Side-chain changes in a minibinder against a flavodoxin-like protein

The target is a flavodoxin-like domain-containing protein from Thermococci: MKVCIIYDSKHGTTEKVARAIKETIEKYANVDVVRVSEVKSLKACELVIIGTPIYYERPLKSVLEFLEKHSEELEKKKVAIFIVYFAIAFGSLVRWHIQNHYIKPLRERIHGEIVGTLVLRGGIGNIREGEIEKARRWAFRLLDF

The starting binder has 88 residues: SNAAQIAAKRARIRELMRQMEAVKQRLARSYNDYKRRANEARARGASPAEVQRLENEWKASIYAIVLDHSKLHNQVFDLQDEIKRLQQ

Modelled complex:
């Protein structure tokens, strides 16, 4: 199976997650990690994993533009998404806010099958090892689809 | 000098982080006020629909507060990038 992890990142946190996902699943699948600006073709990709940080309360514009540009091809693929957010955490507020402001813009641009969604919390200058491990477990489960 | 510029940027980061803490306190106060109003409405026998409207109003009102925090956070990231460039 060919898995394409397609992401953008500003401060390396999303890239670190993307690389951890590759390391976890590359024993079981053919995995590429590619920035949105460097994607040449999605033709060979069977599972596409989209990764973005949340800046200014939205996914990166480069990732949203990538989804719009490739929407027809992605419709034919299995797609999974992960985000890294940095905002204030308050219980039910955080869950509602994440779904309505962070996930919804991505979901609206993906018209095919979304097989998984992962929400990770980053901090200034770091992401906790527990969040990385959550991403590894999630990625492993995606292969059992 | 680069050292003086880095020191100034680190001082600005500390100030931005203090402002981020103040924004967290604004959000905490907004949440506590909403909880108080919701509890008072329940005590008066308000319908579930009225309580839901209070929650929806609160959720709508806090987007600006969350955005203010996000803007400060992103300014910290930008300053960290500038420091890295000065250290090259």
């Amino acid at each position: 199976m060919k898995v394409c992890i397609i992401y953008d990142s500003k401060h390396g946190t999303t890239e670190k997650v993307a690389r951890a996902i590759k390391e976890t699943i590359e024993k079981y699948a053919n995995v590429d990690v590619v920035r949105v600006s460097e994607v040449k073709s999605l033709k060979a990709c069977e599972l596409v994993i989209i990764g973005t940080p949340i800046y200014y309360e939205r996914p990166l514009k480069s990732v949203l533009e990538f989804l719009e540009k490739h929407s027809e091809e992605l419709e034919k693929k299995k797609v999974a998404i992960f985000i890294v957010y940095f905002a204030i955490a308050f219980g039910s507020l955080v869950r509602w806010h994440i779904q309505n402001h962070y996930i919804k813009p991505l979901r609206e641009r993906i018209h095919g099958e979304i097989v998984g969604t992962l929400v990770l919390r980053g901090g200034i200058g770091n992401i906790r090892e527990g969040e990385i491990e959550k991403a590894r477990r999630w990625a492993f489960r995606l292969l059992d689809f | 000098s680069n050292a003086a510029q880095i020191a100034a940027k680190r001082a600005r980061i500390r100030e931005l982080m203090r402002q981020m803490e103040a924004v967290k306190q604004r959000l905490a106060r907004s949440y506590n006020d909403y909880k108080r109003r919701a509890n008072e409405a329940r005590a008066r026998g308000a319908s579930p629909a009225e309580v839901q409207r209070l929650e929806n109003e609160w959720k709508a009102s806090i987007y600006a507060i969350v955005l203010d925090h996000s803007k400060l956070h992103n300014q910290v990231f930008d300053l960290q990038d500038e420091i890295k460039r000065l250290q090259q």

The site consists mostly of target loops, which present the aromatic Tyr55, Tyr56, Phe86 and Phe90, the aliphatic Ile88 and Ile124, and the polar His11 and Glu57. Target Leu93 and His97 add a helical surface. The binder's second helix makes most of the contacts, supported by its first.

All structures and binding outcomes here are computed rather than measured. Each step alters the incumbent, the best binder so far.

Step 1. Problem: Does changing lysine 59 to tyrosine leave the target bound more firmly? Solution: No, less firmly, by prediction. Binder Lys59, on the second helix, has no stable target contact, and the variant cannot be placed with confidence, so contacts do not explain the loss.

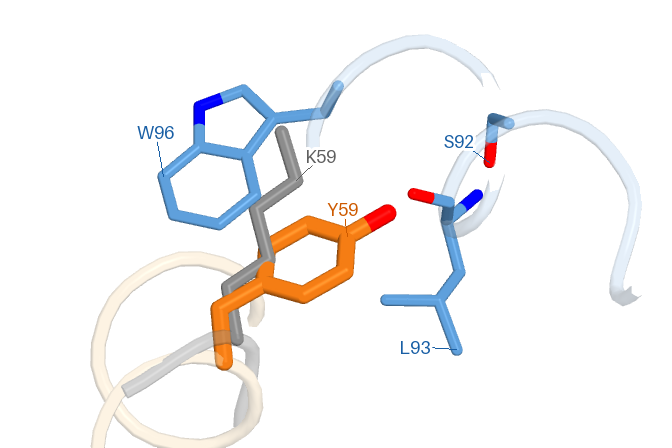
Lysine 59 to tyrosine is overlaid on the earlier pose, with the old side chain gray, the new one orange, and target Ser92, Leu93 and Trp96 blue. The close-ups each come from a single predicted structure, whose polar contacts are dashed; the text follows the consensus of the predictions, so the two can differ.

Step 2. Problem: What is the net effect of changing aspartate 81 to tyrosine? Solution: No net effect on binding is predicted. This second-helix position trades a hydrogen bond to target His11 for packing against the same residue, perhaps an even exchange. The incumbent stays.

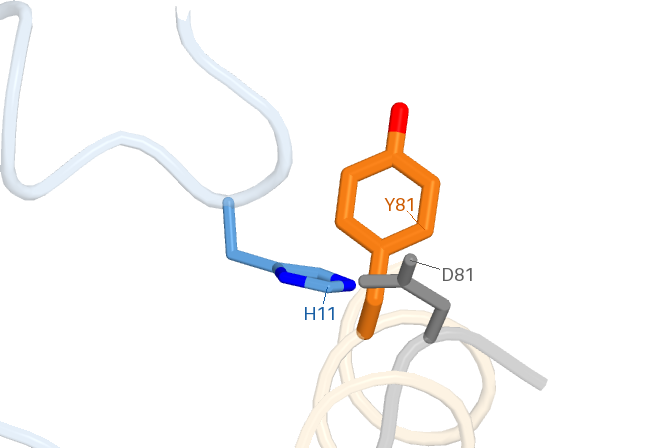
Aspartate 81 to tyrosine is shown beside target His11.

Step 3. Problem: Is valine 66 to alanine, with aspartate 78 to glycine, enhancing, neutral or detrimental? Solution: Detrimental to predicted affinity. On the second helix, Val66 grazes target Ala87 and Asp78 grazes target Tyr56; the variant has no reliable pose. Glycine may loosen the helix, but neither change is tested alone.

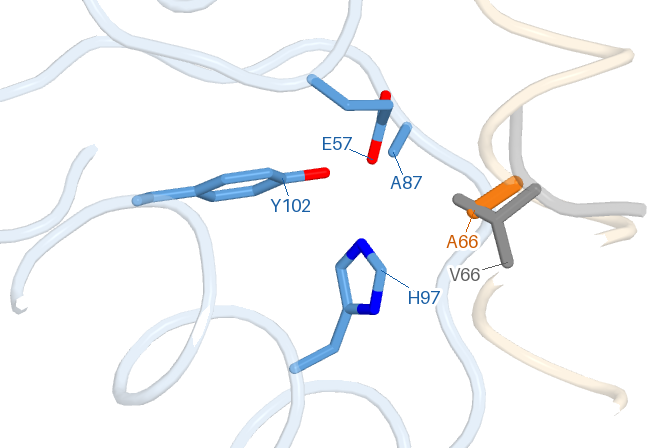
Valine 66 to alanine is overlaid on the earlier pose near target Glu57 and Ala87.

Step 4. Problem: Should lysine 59 to phenylalanine boost binding? Solution: No, expect a decline. Again the lysine has no lasting contact to lose, and the variant's placement is uncertain. Both aromatic replacements fare worse, suggesting that a ring fits poorly here or that the charge helps.

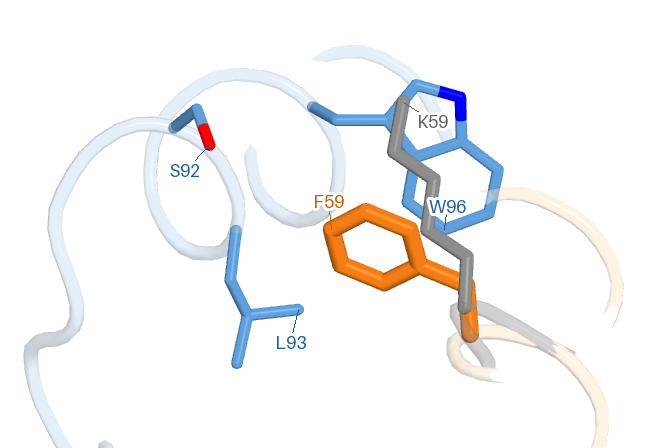
Lysine 59 to phenylalanine is overlaid on the earlier pose near target Leu93 and Trp96.

Step 5. Problem: Does isoleucine 62 to tyrosine, with serine 70 to leucine, hold the target more firmly? Solution: No, the modelled hold weakens. On the second helix, Ile62 rests against target Leu93 and Ser70 hydrogen-bonds to target Glu57. No dependable pose emerges for the variant. Tyrosine may crowd the interface and leucine cannot make that bond, so either could be responsible.

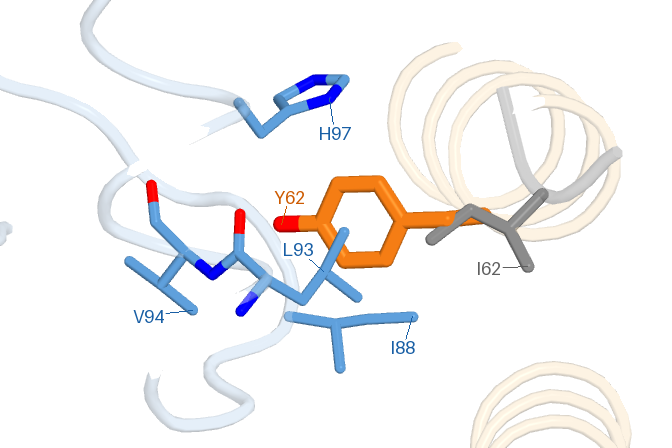
Isoleucine 62 to tyrosine is overlaid on the earlier pose near target Leu93, Val94 and His97.

Step 6. Problem: What is the net effect of glutamine 80 to histidine? Solution: Computed binding stays about level. Either side chain only brushes target Ile124, suggesting that this second-helix position is peripheral. The glutamine remains.

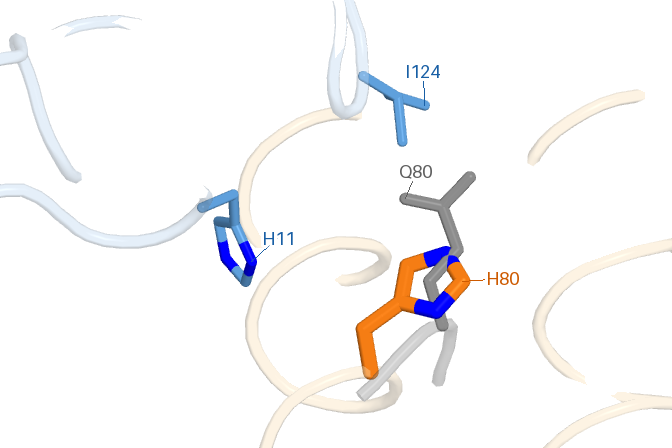
Glutamine 80 to histidine is shown with target His11 and Ile124.

Step 7. Problem: Is tryptophan 58 to valine, with phenylalanine 77 to tyrosine, enhancing, neutral or detrimental? Solution: Neutral, by prediction. Both lie on the second helix, where position 58 has no consistent target contact before or after. Binder Phe77 packs against target His11, Tyr55 and Phe86; tyrosine keeps only His11, adding a hydrogen bond involving backbone. Binder Met20 and His69 gain contact with target Phe86, possibly compensating. Neither change is kept.

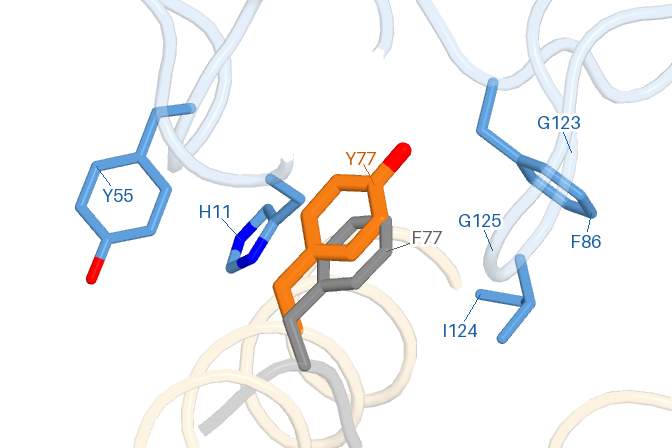
Phenylalanine 77 to tyrosine is shown with target His11, Tyr55 and Phe86.

Step 8. Problem: Should leucine 27 to lysine, with lysine 71 to arginine, boost binding? Solution: No, a decline is expected. First-helix Leu27 lies against target Ile88 and Phe90, while second-helix Lys71 has no regular partner. The variant cannot be positioned reliably. Putting a charge on that hydrophobic patch is the likelier cause, though the pairing leaves this unproven.

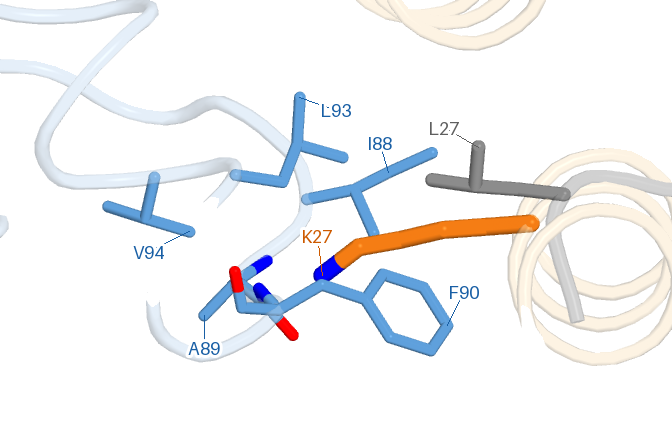
Leucine 27 to lysine is overlaid on the earlier pose near target Ile88 and Phe90.

Step 9. Problem: Does lysine 24 to glutamine leave the target bound more firmly? Solution: No, about as firmly in the prediction. Both side chains reach target Ile88 from the first helix, probably through their methylene groups, so the charge seems dispensable. The incumbent stands.

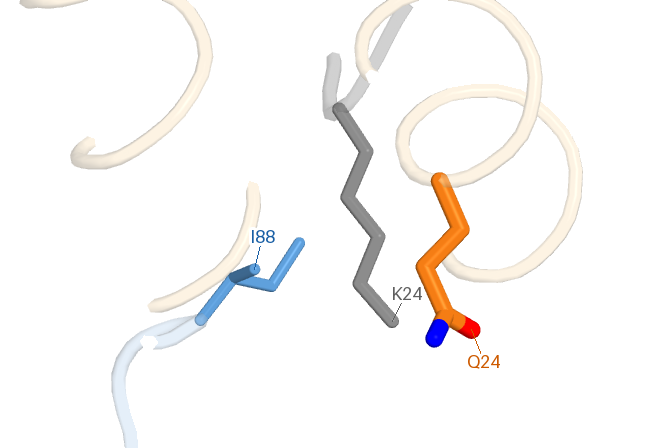
Lysine 24 to glutamine is shown beside target Ile88.

Step 10. Problem: What is the net effect of isoleucine 62 to alanine? Solution: A net gain in predicted binding. Isoleucine packs against target Leu93, whereas alanine only skims Leu93 and nearby Phe90. Lighter contact does not itself explain the gain, but a small side chain may let the helix settle better. This variant becomes the incumbent.

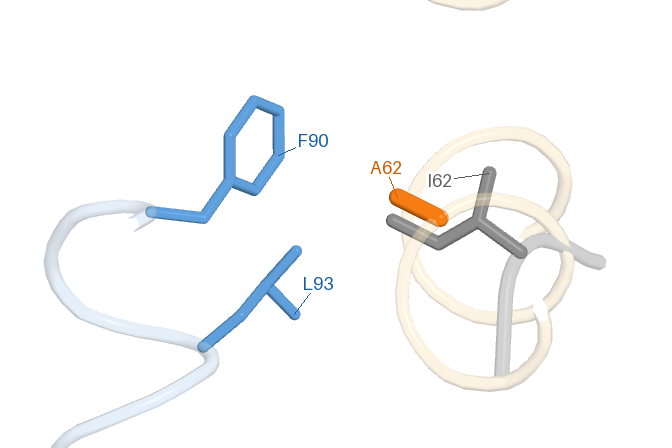
Isoleucine 62 to alanine is shown near target Phe90 and Leu93, with the old binder overlaid on the new pose.

Step 11. Problem: Is serine 70 to arginine, with asparagine 74 to valine, enhancing, neutral or detrimental? Solution: Strongly detrimental to computed affinity. Binder Ser70 hydrogen-bonds to target Glu57. One helical turn along, Asn74 contacts target Tyr55 and Tyr56 and bonds to the latter's backbone. The variant yields no trustworthy pose. Arginine may be too bulky despite its complementary charge, but this step cannot separate the changes.

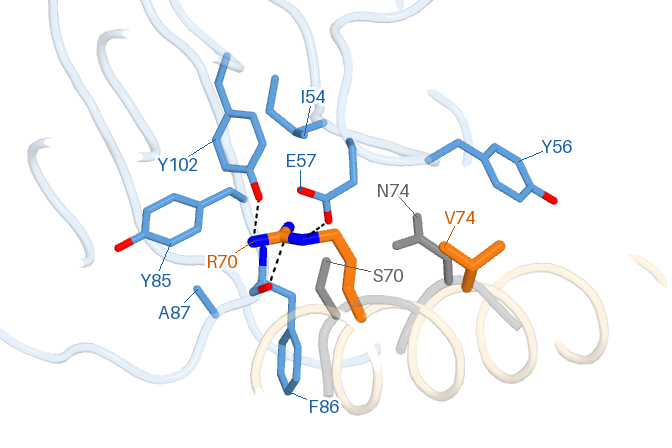
Serine 70 to arginine and asparagine 74 to valine are shown with target Tyr56, Glu57 and Phe86.

Step 12. Problem: Should phenylalanine 77 to glutamine boost binding? Solution: No, expect a steep decline. The incumbent's ring sits against target His11 and Phe86, and without it the pose becomes uncertain. A flexible polar amide probably cannot replace that broad packing surface.

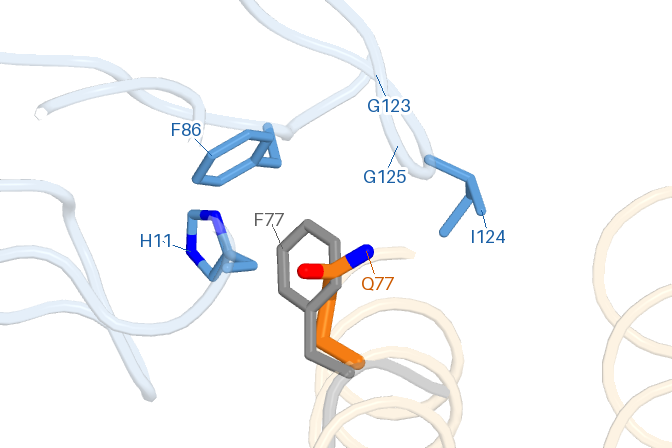
Phenylalanine 77 to glutamine is overlaid on the earlier pose near target His11, Phe86 and Ile124.

Step 13. Problem: Does tyrosine 63 to histidine hold the target more firmly? Solution: No, the modelled hold is much the same. At this second-helix position, either ring packs against target His97 and hydrogen-bonds to it, which may explain the tie. The tyrosine stays.

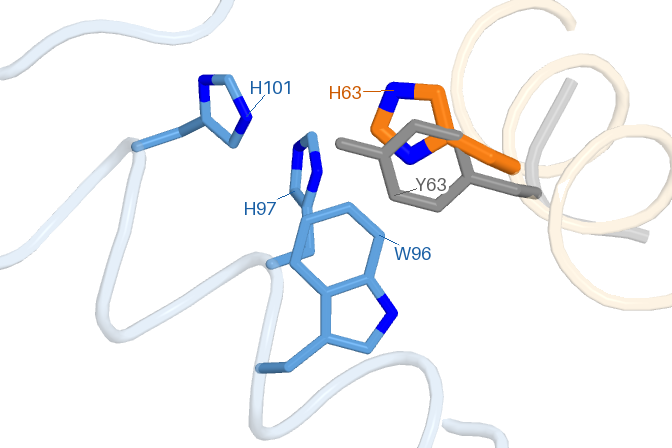
Tyrosine 63 to histidine is shown with target Trp96, His97 and His101.

Step 14. Problem: What is the net effect of valine 66 to asparagine, with asparagine 74 to valine? Solution: A large net gain in predicted binding, and both changes carry forward. Binder Val66 only grazes target Ala87, Ile88 and Val94; asparagine packs against target Glu57 and Ala87 and hydrogen-bonds to the Ile88 backbone. An amide plausibly suits this loop's available backbone groups. Binder Val74 loses the backbone bond to target Tyr56 but still packs against that residue and Tyr55.

Elsewhere, binder Tyr31 gains contact with target Gly91, and binder Glu55 and Trp58 with target Leu93. Hydrogen bonds from binder Tyr63, Ser70 and Asp78 to target His97, Glu57 and Tyr55, respectively, disappear. Neither change earns sole credit, but the tolerance of valine here points to arginine as the likelier problem in step 11.

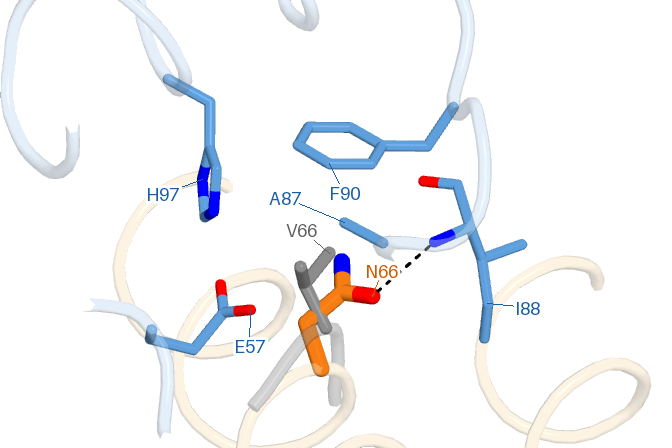
Valine 66 to asparagine is shown near target Glu57, Ala87 and Ile88, with the old binder overlaid on the new pose.

Step 15. Problem: Is tryptophan 58 to phenylalanine enhancing, neutral or detrimental? Solution: Enhancing, by prediction, and the change is kept. Both rings contact target Phe90 and Leu93, while binder Lys59 loses contact with that leucine. The contacts offer no clear reason, though the smaller, wholly nonpolar ring may fit the patch better.

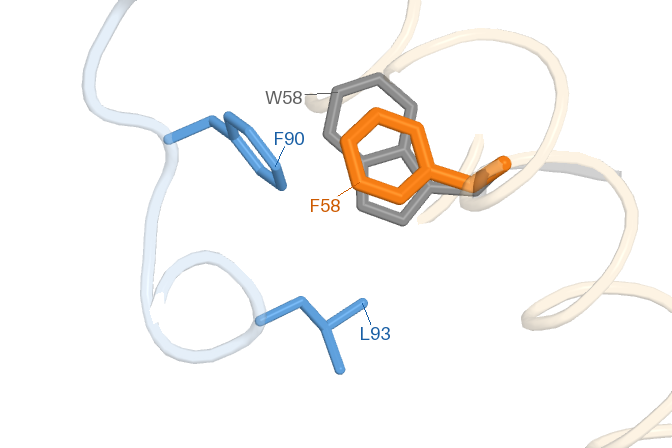
Tryptophan 58 to phenylalanine is shown with target Phe90 and Leu93.

Step 16. Problem: Should methionine 20 to tyrosine boost binding? Solution: No, expect essentially no change. Both residues meet target Ile124 from the first helix, and the ring apparently adds little. The methionine remains.

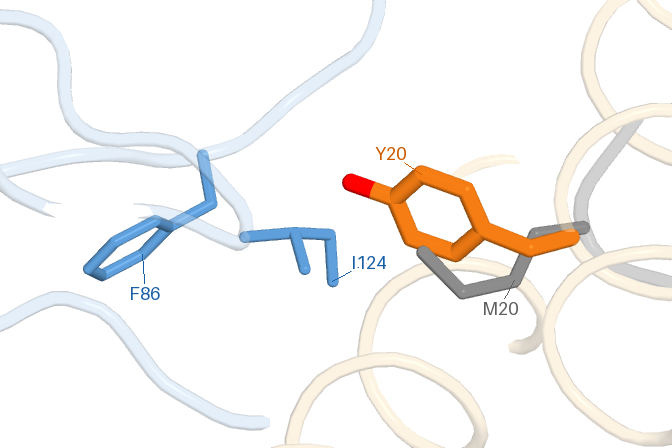
Methionine 20 to tyrosine is shown with target Phe86 and Ile124.

Step 17. Problem: Does tyrosine 63 to glycine leave the target bound more firmly? Solution: No, less firmly, as modelled. The tyrosine lies against target Glu57, His97 and His101, whereas glycine scarcely reaches the first two. Lost packing and a more flexible helix may both contribute.

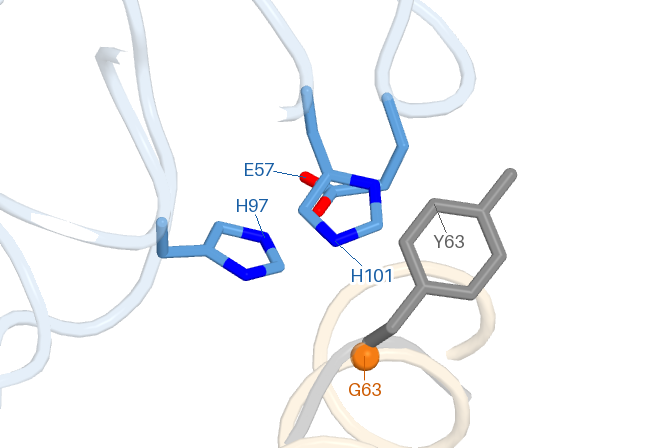
Tyrosine 63 to glycine is shown with target Glu57, His97 and His101.

Step 18. Problem: What is the net effect of lysine 24 to phenylalanine, with valine 76 to leucine? Solution: No net effect is predicted. Binder position 24 still meets target Ile88, and second-helix position 76 still meets target Ile124. The larger side chains find no new partners, and neither is kept.

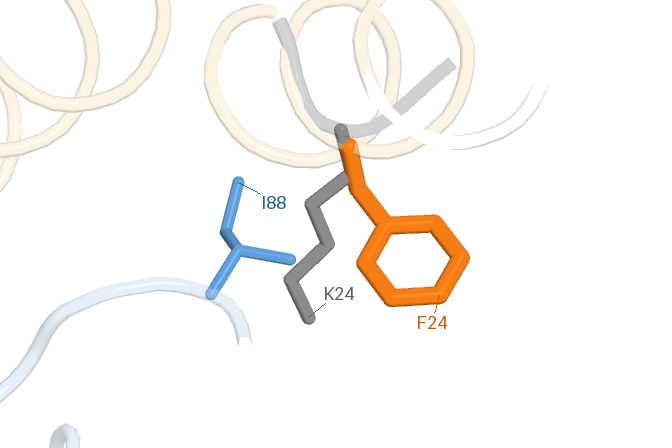
Lysine 24 to phenylalanine is shown beside target Ile88.

The best design, from step 15, combines tryptophan 58 to phenylalanine, isoleucine 62 to alanine, valine 66 to asparagine and asparagine 74 to valine. Its interface is confidently modelled, and it is predicted to bind far better than the start.

Final sequence: SNAAQIAAKRARIRELMRQMEAVKQRLARSYNDYKRRANEARARGASPAEVQRLENEFKASAYAINLDHSKLHVQVFDLQDEIKRLQQ

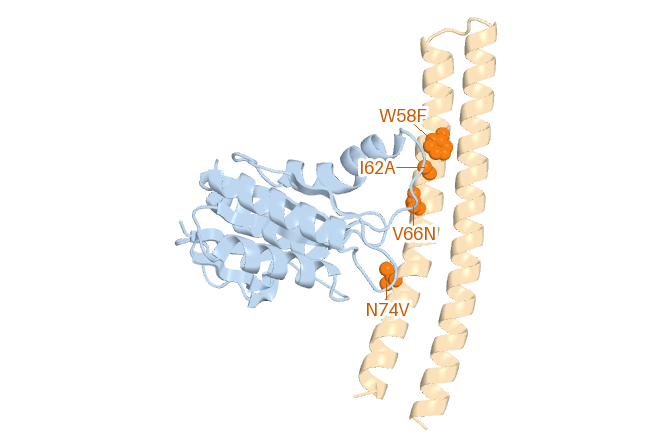
The final complex shows the target in pale blue and the binder in pale orange, with side chains that differ from the start as orange spheres.

Against this target, the predictions favor a binder with rings at 77, facing target His11 and Phe86, and at 63, facing target His97. Around target Ile88, Phe90 and Leu93, they favor the binder's nonpolar Leu27 and Phe58 alongside a small Ala62. They also favor binder Asn66 and Val74 as a pair, the first bonding to the target's Ile88 backbone and the second packing against its Tyr55 and Tyr56. A small polar serine appears to suit binder position 70.

The replacements tried at binder positions 20, 24, 76, 80 and 81 make little predicted difference. The predictions argue against removing the rings at 63 or 77 and against adding one at 59. Less certainly, because the evidence comes from paired changes, they disfavor charge at 27, bulky replacements at 62 or 70, and alanine at 66 combined with glycine at 78.